# Shaping a Minibinder for a Response Regulator Receiver

The target is a response regulator receiver from Bacteroidota: MPLPKKNFEVLIVDDDDMTVFLHQVYVKENEFHLDPKSFYNGKDAVEYFETYFNASKHYCVLLDINMPILNGWEFMDHIIEKGMNKNVSVIILTSSINTADREKAKHYDLVIDYIEKPLSSDYLSQLKTQDKMKAFF

The starting design is a helical minibinder of 71 residues: MSARAARALRERLPERERRRLYLRAVEEIQRAHQLYKAGRISREEFKRRAAALADQMATEEDAEELRRLFQ

The two are predicted to dock like this:
Amino acid sequence: MPLPKKNFEVLIVDDDDMTVFLHQVYVKENEFHLDPKSFYNGKDAVEYFETYFNASKHYCVLLDINMPILNGWEFMDHIIEKGMNKNVSVIILTSSINTADREKAKHYDLVIDYIEKPLSSDYLSQLKTQDKMKAFF
Amino acid sequence: MSARAARALRERLPERERRRLYLRAVEEIQRAHQLYKAGRISREEFKRRAAALADQMATEEDAEELRRLFQ
Repeated sequence: MPLPKKNFEVLIVDDDDMTVFLHQVYVKENEFHLDPKSFYNGKDAVEYFETYFNASKHYCVLLDINMPILNGWEFMDHIIEKGMNKNVSVIILTSSINTADREKAKHYDLVIDYIEKPLSSDYLSQLKTQDKMKAFF
Repeated sequence: MSARAARALRERLPERERRRLYLRAVEEIQRAHQLYKAGRISREEFKRRAAALADQMATEEDAEELRRLFQ
């Protein structure tokens, strides 16, 4: 079993308990990361970054847009405002593909993909090979 | 074969095969959940299917993890 890279973290940010559980299982079982962090709204995820952000790390965020309290767009706006975005890769996960949201996502440089829920083992395998991720596998 | 005997055999599986069994069960639970959300099965039927899948896990630890999800 591979050990997690010291400088790589995975965050699951989604308000649906079932989705969080499924994504935790897929992330672990596909050896993407041994210990993903999970947050059920954007505010808790922002607070995690404000408390624990480390510029020596890279963060992969599996992000739902439609969340209570602070949504996924607002979460990303905070990351950018705080200057953390060069250390963050976001994969937007949506219940249904939406042309307006897909177009909006293009204006967020930290977004590397916009895909429909749920994650799959095939997608995680492909993600490991992307330039921003492959150093950690 | 009795349920107890079947569980004992699954507990002897290599770790890799036990994790494959677990991942397959998660996929089936997710599909049942989608049917429930679509109104194709009741909440009670979803829970029954999920519980049955949990009972088929190789270890009680895996079964308990799945059971917590749909409680």

The site is largely helical. Target Met18, Phe21, Leu22, Val25 and Tyr26 offer a mostly hydrophobic surface, joined by Pro118 from a loop and flanked by the acidic Asp16, Asp17, Glu29 and Glu31. All structures and binding outcomes here are computed, not measured.

## 1. Glu27, Gln30 and Gln34

Problem: The starting binder has no reliable pose, so its contacts are unknown. What does changing Glu27 to Ile, Gln30 to Asp and Gln34 to Val, all in its second helix, do to binding?

Solution: Nothing notable; predicted binding holds steady. There is still no dependable pose to interpret, and the start remains the working design.

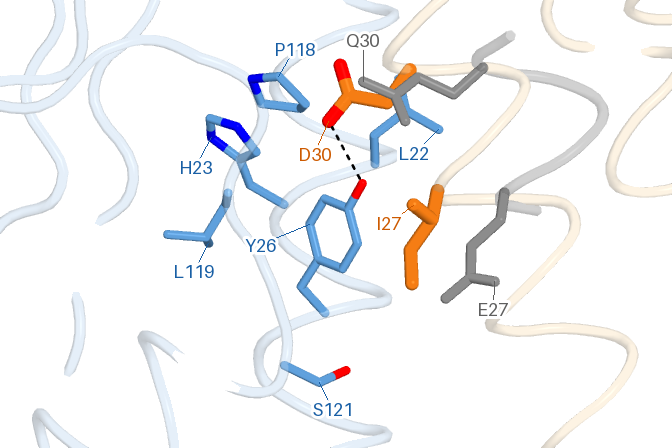
Gln30 to Asp and Glu27 to Ile (old side chains gray, new orange), with target Leu22, His23, Tyr26, Pro118, Leu119 and Ser121 in blue. These views use one predicted model apiece and draw its polar contacts as dashes; only those that persist from model to model count as bonds in the text.

## 2. Arg19, Leu23 and Leu66

Problem: Does the binder gain or lose affinity with Arg19 to Tyr and Leu23 to Thr in helix 2, plus Leu66 to Tyr in helix 4?

Solution: It loses predicted affinity, and the replacements are dropped. Neither version docks convincingly, so contacts cannot explain why.

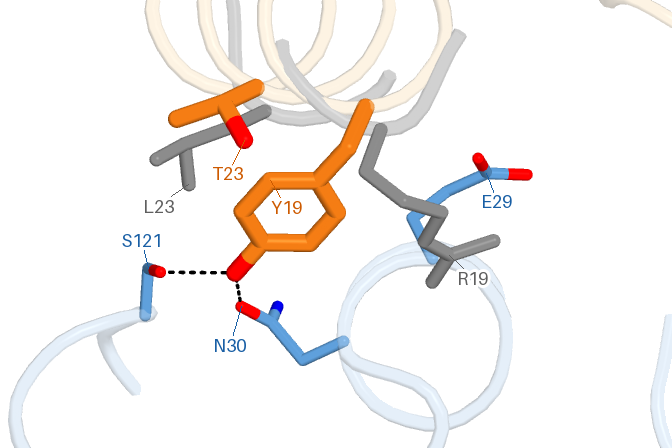
Arg19 to Tyr and Leu23 to Thr near target Glu29, Asn30 and Ser121, with the old binder overlaid on the new pose.

## 3. Val26 and Gln30

Problem: After Val26 to Ala and Gln30 to Thr in helix 2, does the binder attach better than before?

Solution: Yes, it is predicted to attach far better, and this becomes the working design. Binder Ala26 rests against target Tyr26 and makes a backbone hydrogen bond to it. Binder Thr30 hydrogen-bonds to the same tyrosine and touches target Pro118. Shorter side chains may let the helix settle closer, though neither replacement can be credited alone.

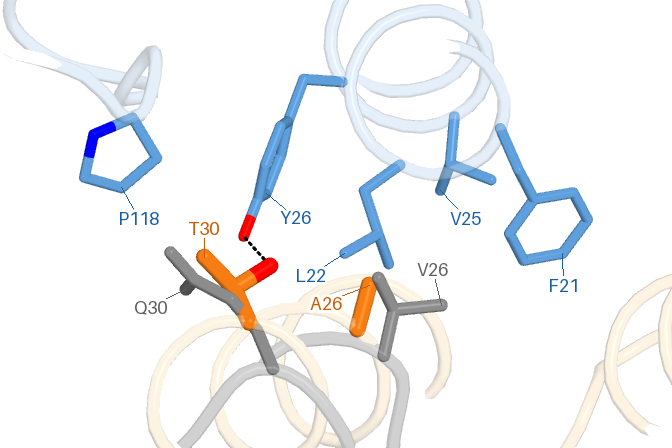
Gln30 to Thr and Val26 to Ala, with target Phe21, Leu22, Val25, Tyr26 and Pro118.

## 4. His33

Problem: Binder His33, in helix 2, lies against target Met18. Would His33 to Tyr be a step backward?

Solution: No, it is a large predicted step forward, and it is kept. Tyr33 retains the methionine contact, meets target Asp16 and hydrogen-bonds to it. Tyrosine probably suits this boundary because its ring covers nonpolar surface while its hydroxyl reaches the acid.

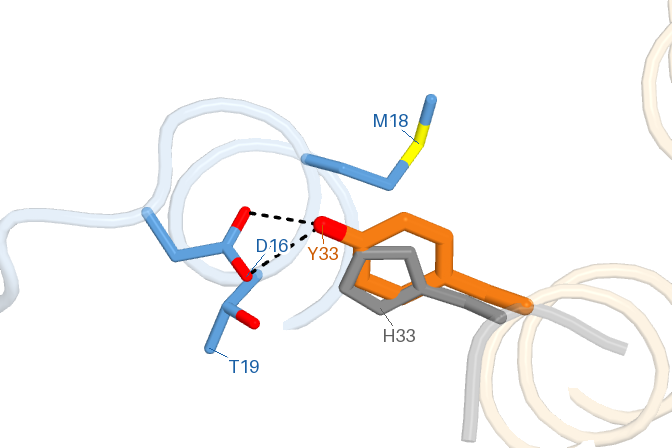
His33 to Tyr beside target Asp16, Met18 and Thr19.

## 5. Tyr22, Ala52 and Asp62

Problem: Binder Tyr22 (helix 2) touches target Glu29, binder Asp62 (helix 4) touches target Phe21, and binder Ala52 (helix 3) has no lasting contact. Do Tyr22 to Ala, Ala52 to Arg and Asp62 to Gln strengthen the hold?

Solution: No, modelled binding stays roughly where it was, and the working design stands. Gln62 adds a hydrogen bond to target Glu29, Ala22 only grazes the target, and Arg52 stays clear. Gains and losses may cancel.

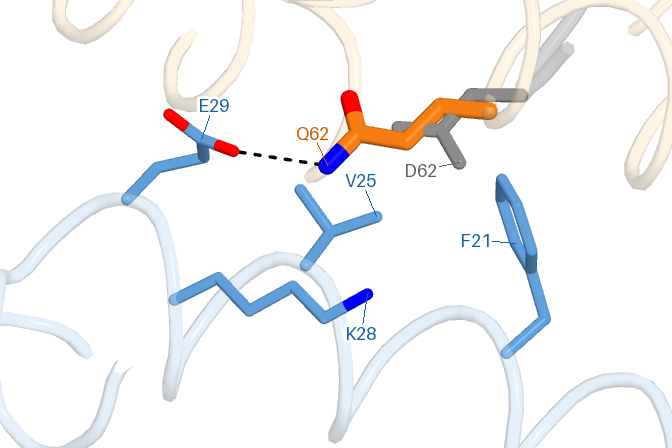
Asp62 to Gln, with target Phe21, Val25, Lys28 and Glu29.

## 6. Tyr22, Ala58 and Asp62

Problem: Binder Ala58, in a loop, just brushes target Glu29. How does Ala58 to Met, combined with Tyr22 to Ala and Asp62 to Gln, change binding?

Solution: It boosts predicted binding, and all three carry forward. Met58 lies across target Phe21 and Val25, Gln62 hydrogen-bonds to target Glu29, and Ala22 touches that glutamate. Comparison with design 5 points to methionine's hydrophobic packing, although that design also carried Arg52.

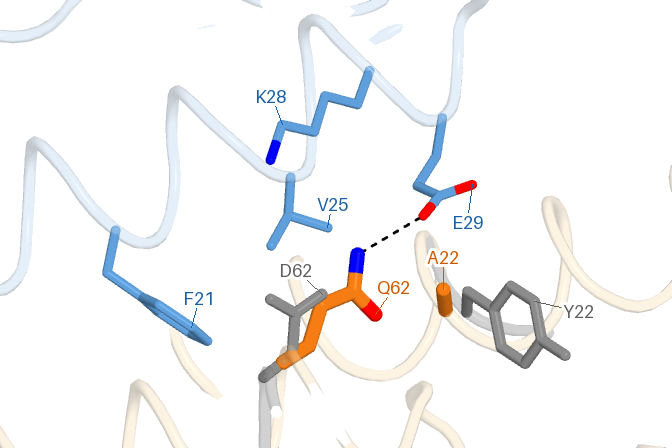
Asp62 to Gln and Tyr22 to Ala near target Phe21, Val25, Lys28 and Glu29.

## 7. Glu11 and Gln56

Problem: Binder Glu11 (helix 1) and Gln56 (helix 3) make no consistent target contact. What do Glu11 to Asp and Gln56 to Glu do to binding?

Solution: Computed binding holds steady, and neither is kept. Both positions remain outside the interface, which likely explains why.

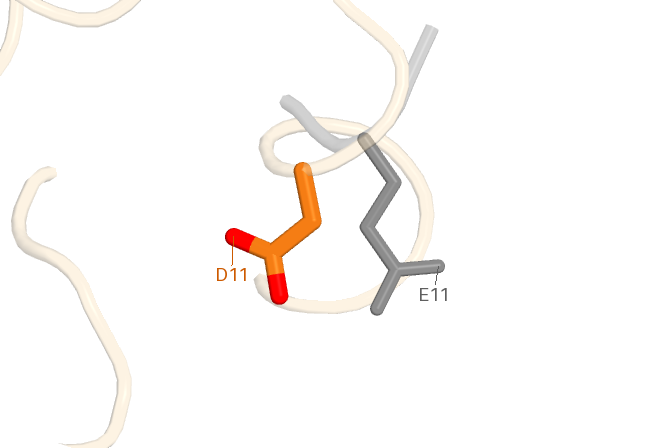
Glu11 to Asp, with no target residue near enough to draw.

## 8. Ile29 and Gln34

Problem: In helix 2, binder Ile29 sits against target Leu22, and binder Gln34 skims target Pro118. Is affinity gained or lost with Ile29 to Trp and Gln34 to Tyr?

Solution: Predicted affinity falls sharply, so both are discarded. Trp29 touches target Met18 and Leu22, while Tyr34 hydrogen-bonds to target Thr19 and meets target Lys117 and Pro118. However, binder Phe46 and Leu66 lose target Met18, and binder Met58 loses target Val25. The added bulk may make its new contacts at the expense of existing packing.

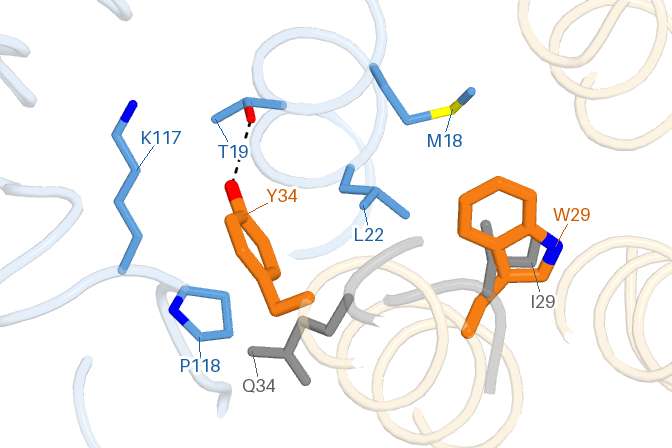
Gln34 to Tyr and Ile29 to Trp, with target Met18, Thr19, Leu22, Lys117 and Pro118.

## 9. Ala26, Leu69 and Phe70

Problem: Binder Ala26 nestles against target Val25 and Tyr26. In helix 4, binder Leu69 covers target Asp17, Met18 and Phe21, and binder Phe70 shares that methionine. Does the binder attach better after Ala26 to Ser, Leu69 to Ile and Phe70 to Ala?

Solution: No, it is predicted to attach far less well, with no reliable pose, and the set is dropped. Added polarity and reduced hydrophobic coverage could both contribute.

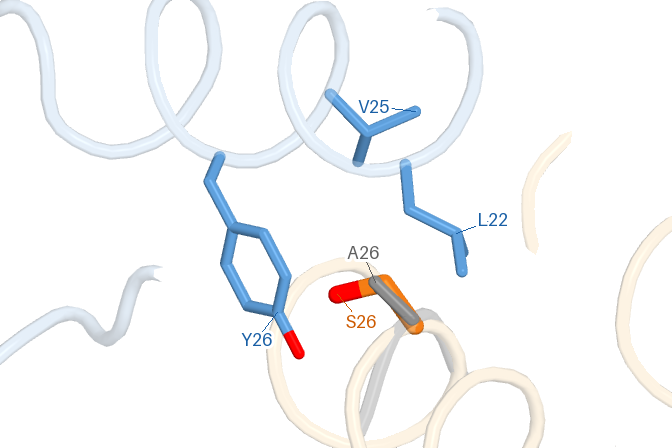
Ala26 to Ser, overlaid on the earlier design's pose, with target Leu22, Val25 and Tyr26.

## 10. Arg19, Phe46 and Leu69

Problem: Binder Arg19 forms a salt bridge with target Glu29, touches target Glu31 and hydrogen-bonds to the backbone of target Lys28. Binder Phe46 (helix 3), like Leu69, contacts target Met18. Would Arg19 to Ile, Phe46 to Tyr and Leu69 to Ile be a step backward?

Solution: Yes, modelled binding worsens, and the working design stays. Tyr46 and Ile69 keep their predecessors' partners, but Ile19 merely touches target Glu29. Losing arginine's charge and hydrogen bond is a plausible cause, though untested alone.

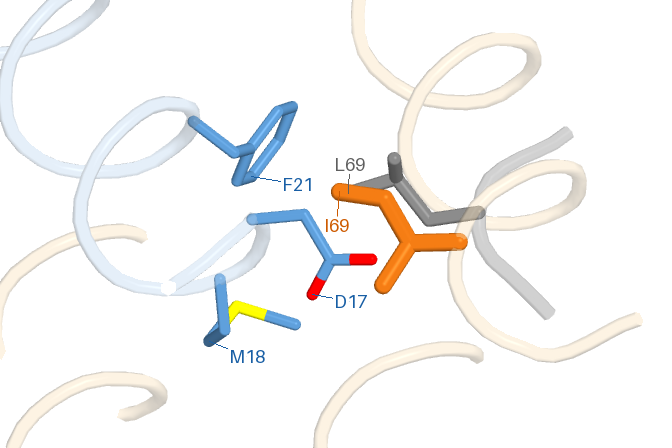
Leu69 to Ile beside target Asp17, Met18 and Phe21.

## 11. Leu23, Ala26 and Thr30

Problem: Binder Leu23 contacts target Tyr26, Glu29 and Asn30, and binder Ala26 and Thr30 engage the same tyrosine. Do Leu23 to Pro, Ala26 to Met and Thr30 to Ser strengthen the hold?

Solution: No, predicted binding gets much weaker, and none is kept. Met26 still touches target Val25 and Tyr26, and Ser30 preserves a hydrogen bond, but Pro23 loses contact and the pose moves. Proline may distort helix 2, while methionine may crowd a tight spot.

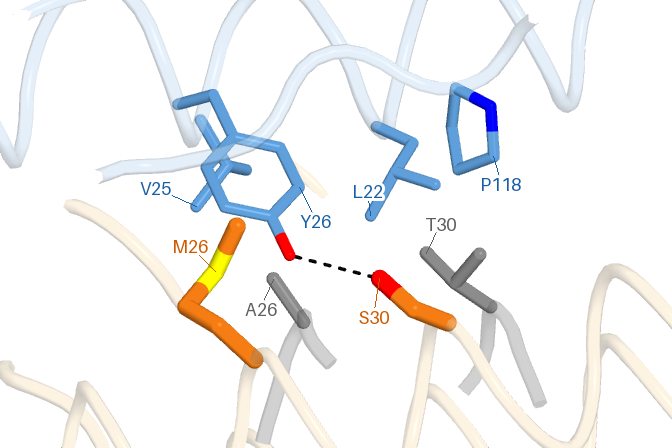
Ala26 to Met and Thr30 to Ser, with target Leu22, Val25, Tyr26 and Pro118.

## 12. Met58

Problem: Binder Met58 reaches from its loop to target Phe21 and Val25. How does Met58 to Gly change binding?

Solution: It erodes predicted binding, so methionine stays. Gly58 makes no lasting contact, and although binder Met57 now reaches target Val25, that apparently cannot compensate. This single replacement supports the value of hydrophobic packing here; glycine may also loosen the loop.

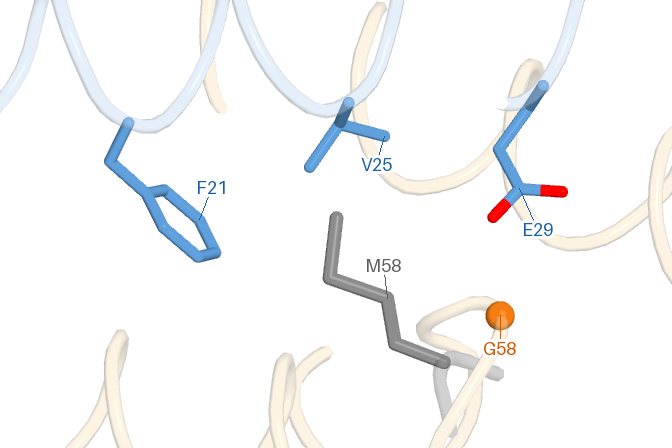
Met58 to Gly near target Phe21, Val25 and Glu29.

## 13. Thr30 and Glu65

Problem: Binder Thr30 engages target Tyr26 and Pro118, while binder Glu65 (helix 4) leans on target Phe21. What do Thr30 to Ser and Glu65 to Gln do to binding?

Solution: Nothing notable is predicted, and the working design is unchanged. Both keep those contacts, with serine's hydroxyl apparently standing in for threonine's. This suggests that design 11 suffered mainly from its other replacements.

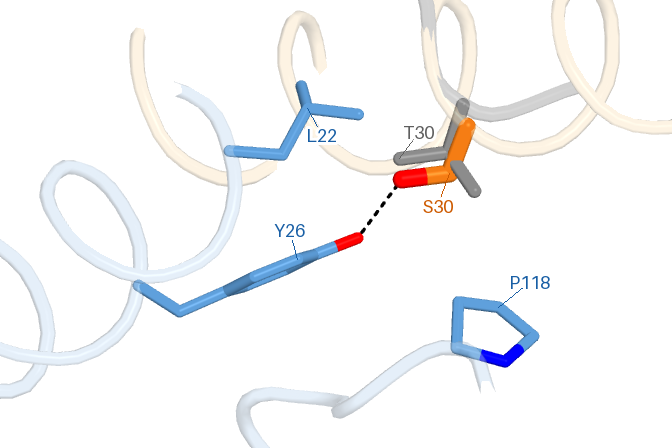
Thr30 to Ser, with target Leu22, Tyr26 and Pro118.

## 14. Met57

Problem: In the working design, Met57 (helix 3) has no regular partner on the target. Does Met57 to Leu gain or lose affinity?

Solution: Neither; expected affinity is about the same, and methionine remains. Leu57 also stays off the target, so this position seems less important than its neighbor, Met58.

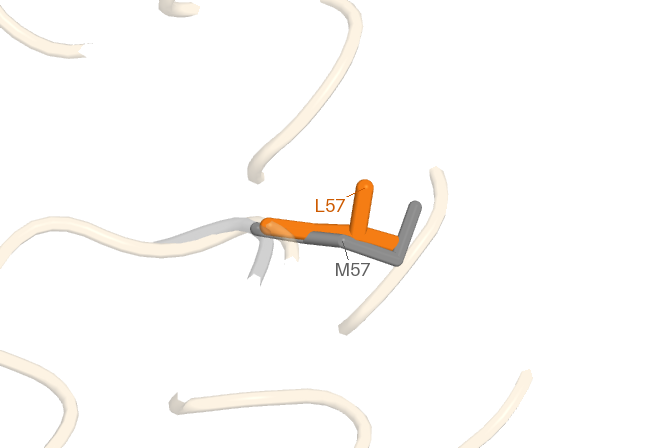
Met57 to Leu, with no target residue close enough to show.

## 15. Ile29, Tyr33 and Leu69

Problem: Binder Ile29 meets target Leu22, binder Tyr33 engages target Asp16 and Met18, and binder Leu69 spans target Asp17, Met18 and Phe21. Does the binder attach better after Ile29 to Pro, Tyr33 to Val and Leu69 to Ala?

Solution: No, predicted attachment is far poorer, no trustworthy pose remains, and the set is discarded. Proline can disrupt a helix, valine lacks tyrosine's hydroxyl, and alanine covers less than leucine. Any of these could contribute.

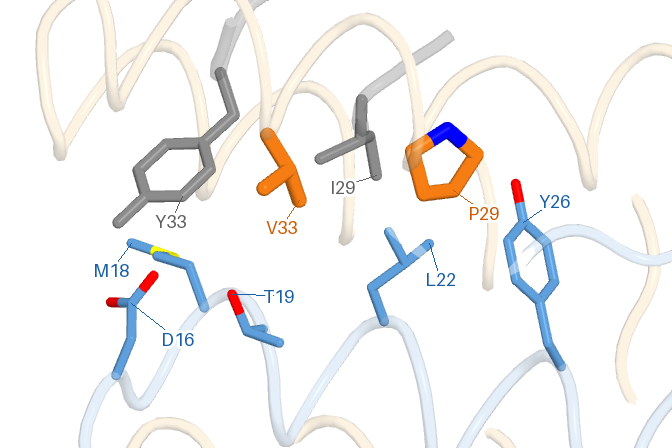
Tyr33 to Val and Ile29 to Pro, with target Asp16, Met18, Thr19, Leu22 and Tyr26.

## 16. Ala26

Problem: Binder Ala26 touches target Val25 and Tyr26, with a backbone hydrogen bond to the latter. Would Ala26 to Phe be a step backward?

Solution: Yes, computed binding worsens greatly, so alanine stays. Phe26 keeps those contacts and adds target Phe21 and Leu22, but binder Ile29 loses target Leu22, and binder Met58 loses target Phe21 and Val25. The ring probably acts as a wedge, consistent with the poorer designs carrying valine or methionine here.

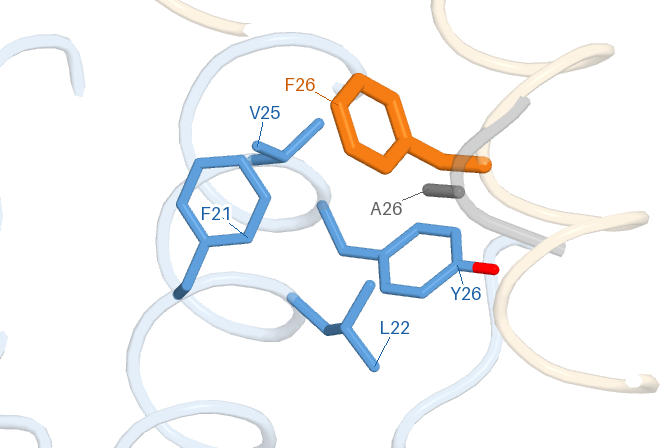
Ala26 to Phe among target Phe21, Leu22, Val25 and Tyr26.

## What this target wants

Design 6 is the best overall, with a confidently modelled interface and far better predicted binding than the start. It carries Tyr22 to Ala, Val26 to Ala, Gln30 to Thr, His33 to Tyr, Ala58 to Met and Asp62 to Gln.

Its sequence: MSARAARALRERLPERERRRLALRAAEEITRAYQLYKAGRISREEFKRRAAALADQMMTEEQAEELRRLFQ

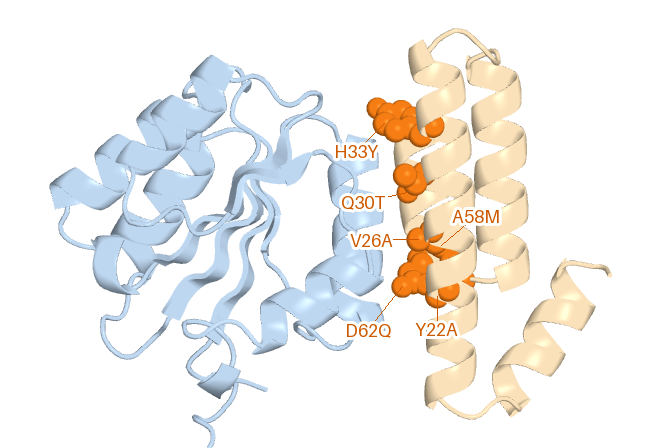
The final complex, with the target pale blue, the binder pale orange and side chains that differ from the start as orange spheres.

The predictions favor a close-fitting helix 2 on the binder: alanine at 26 and a small hydroxyl side chain at 30 against target Tyr26, with tyrosine at 33 reaching target Asp16. They also favor methionine at 58, over target Phe21 and Val25.

Other roles are less certain, having been tested only in combination. Binder Ile29, Phe46, Leu66, Leu69 and Phe70 supply hydrophobic cover for the patch formed by target Met18, Phe21 and Leu22. At the acidic edge, binder Arg19 and the untested Arg18 form salt bridges with target Glu29, and binder Gln62 adds a hydrogen bond.

The predictions argue against bulk at binder position 26 and glycine at 58. More tentatively, they disfavor proline in helix 2, large aromatics at 29 and 34 together, and removing the charge at 19. Extra contacts appear to be a poor trade when they displace packing that already fits.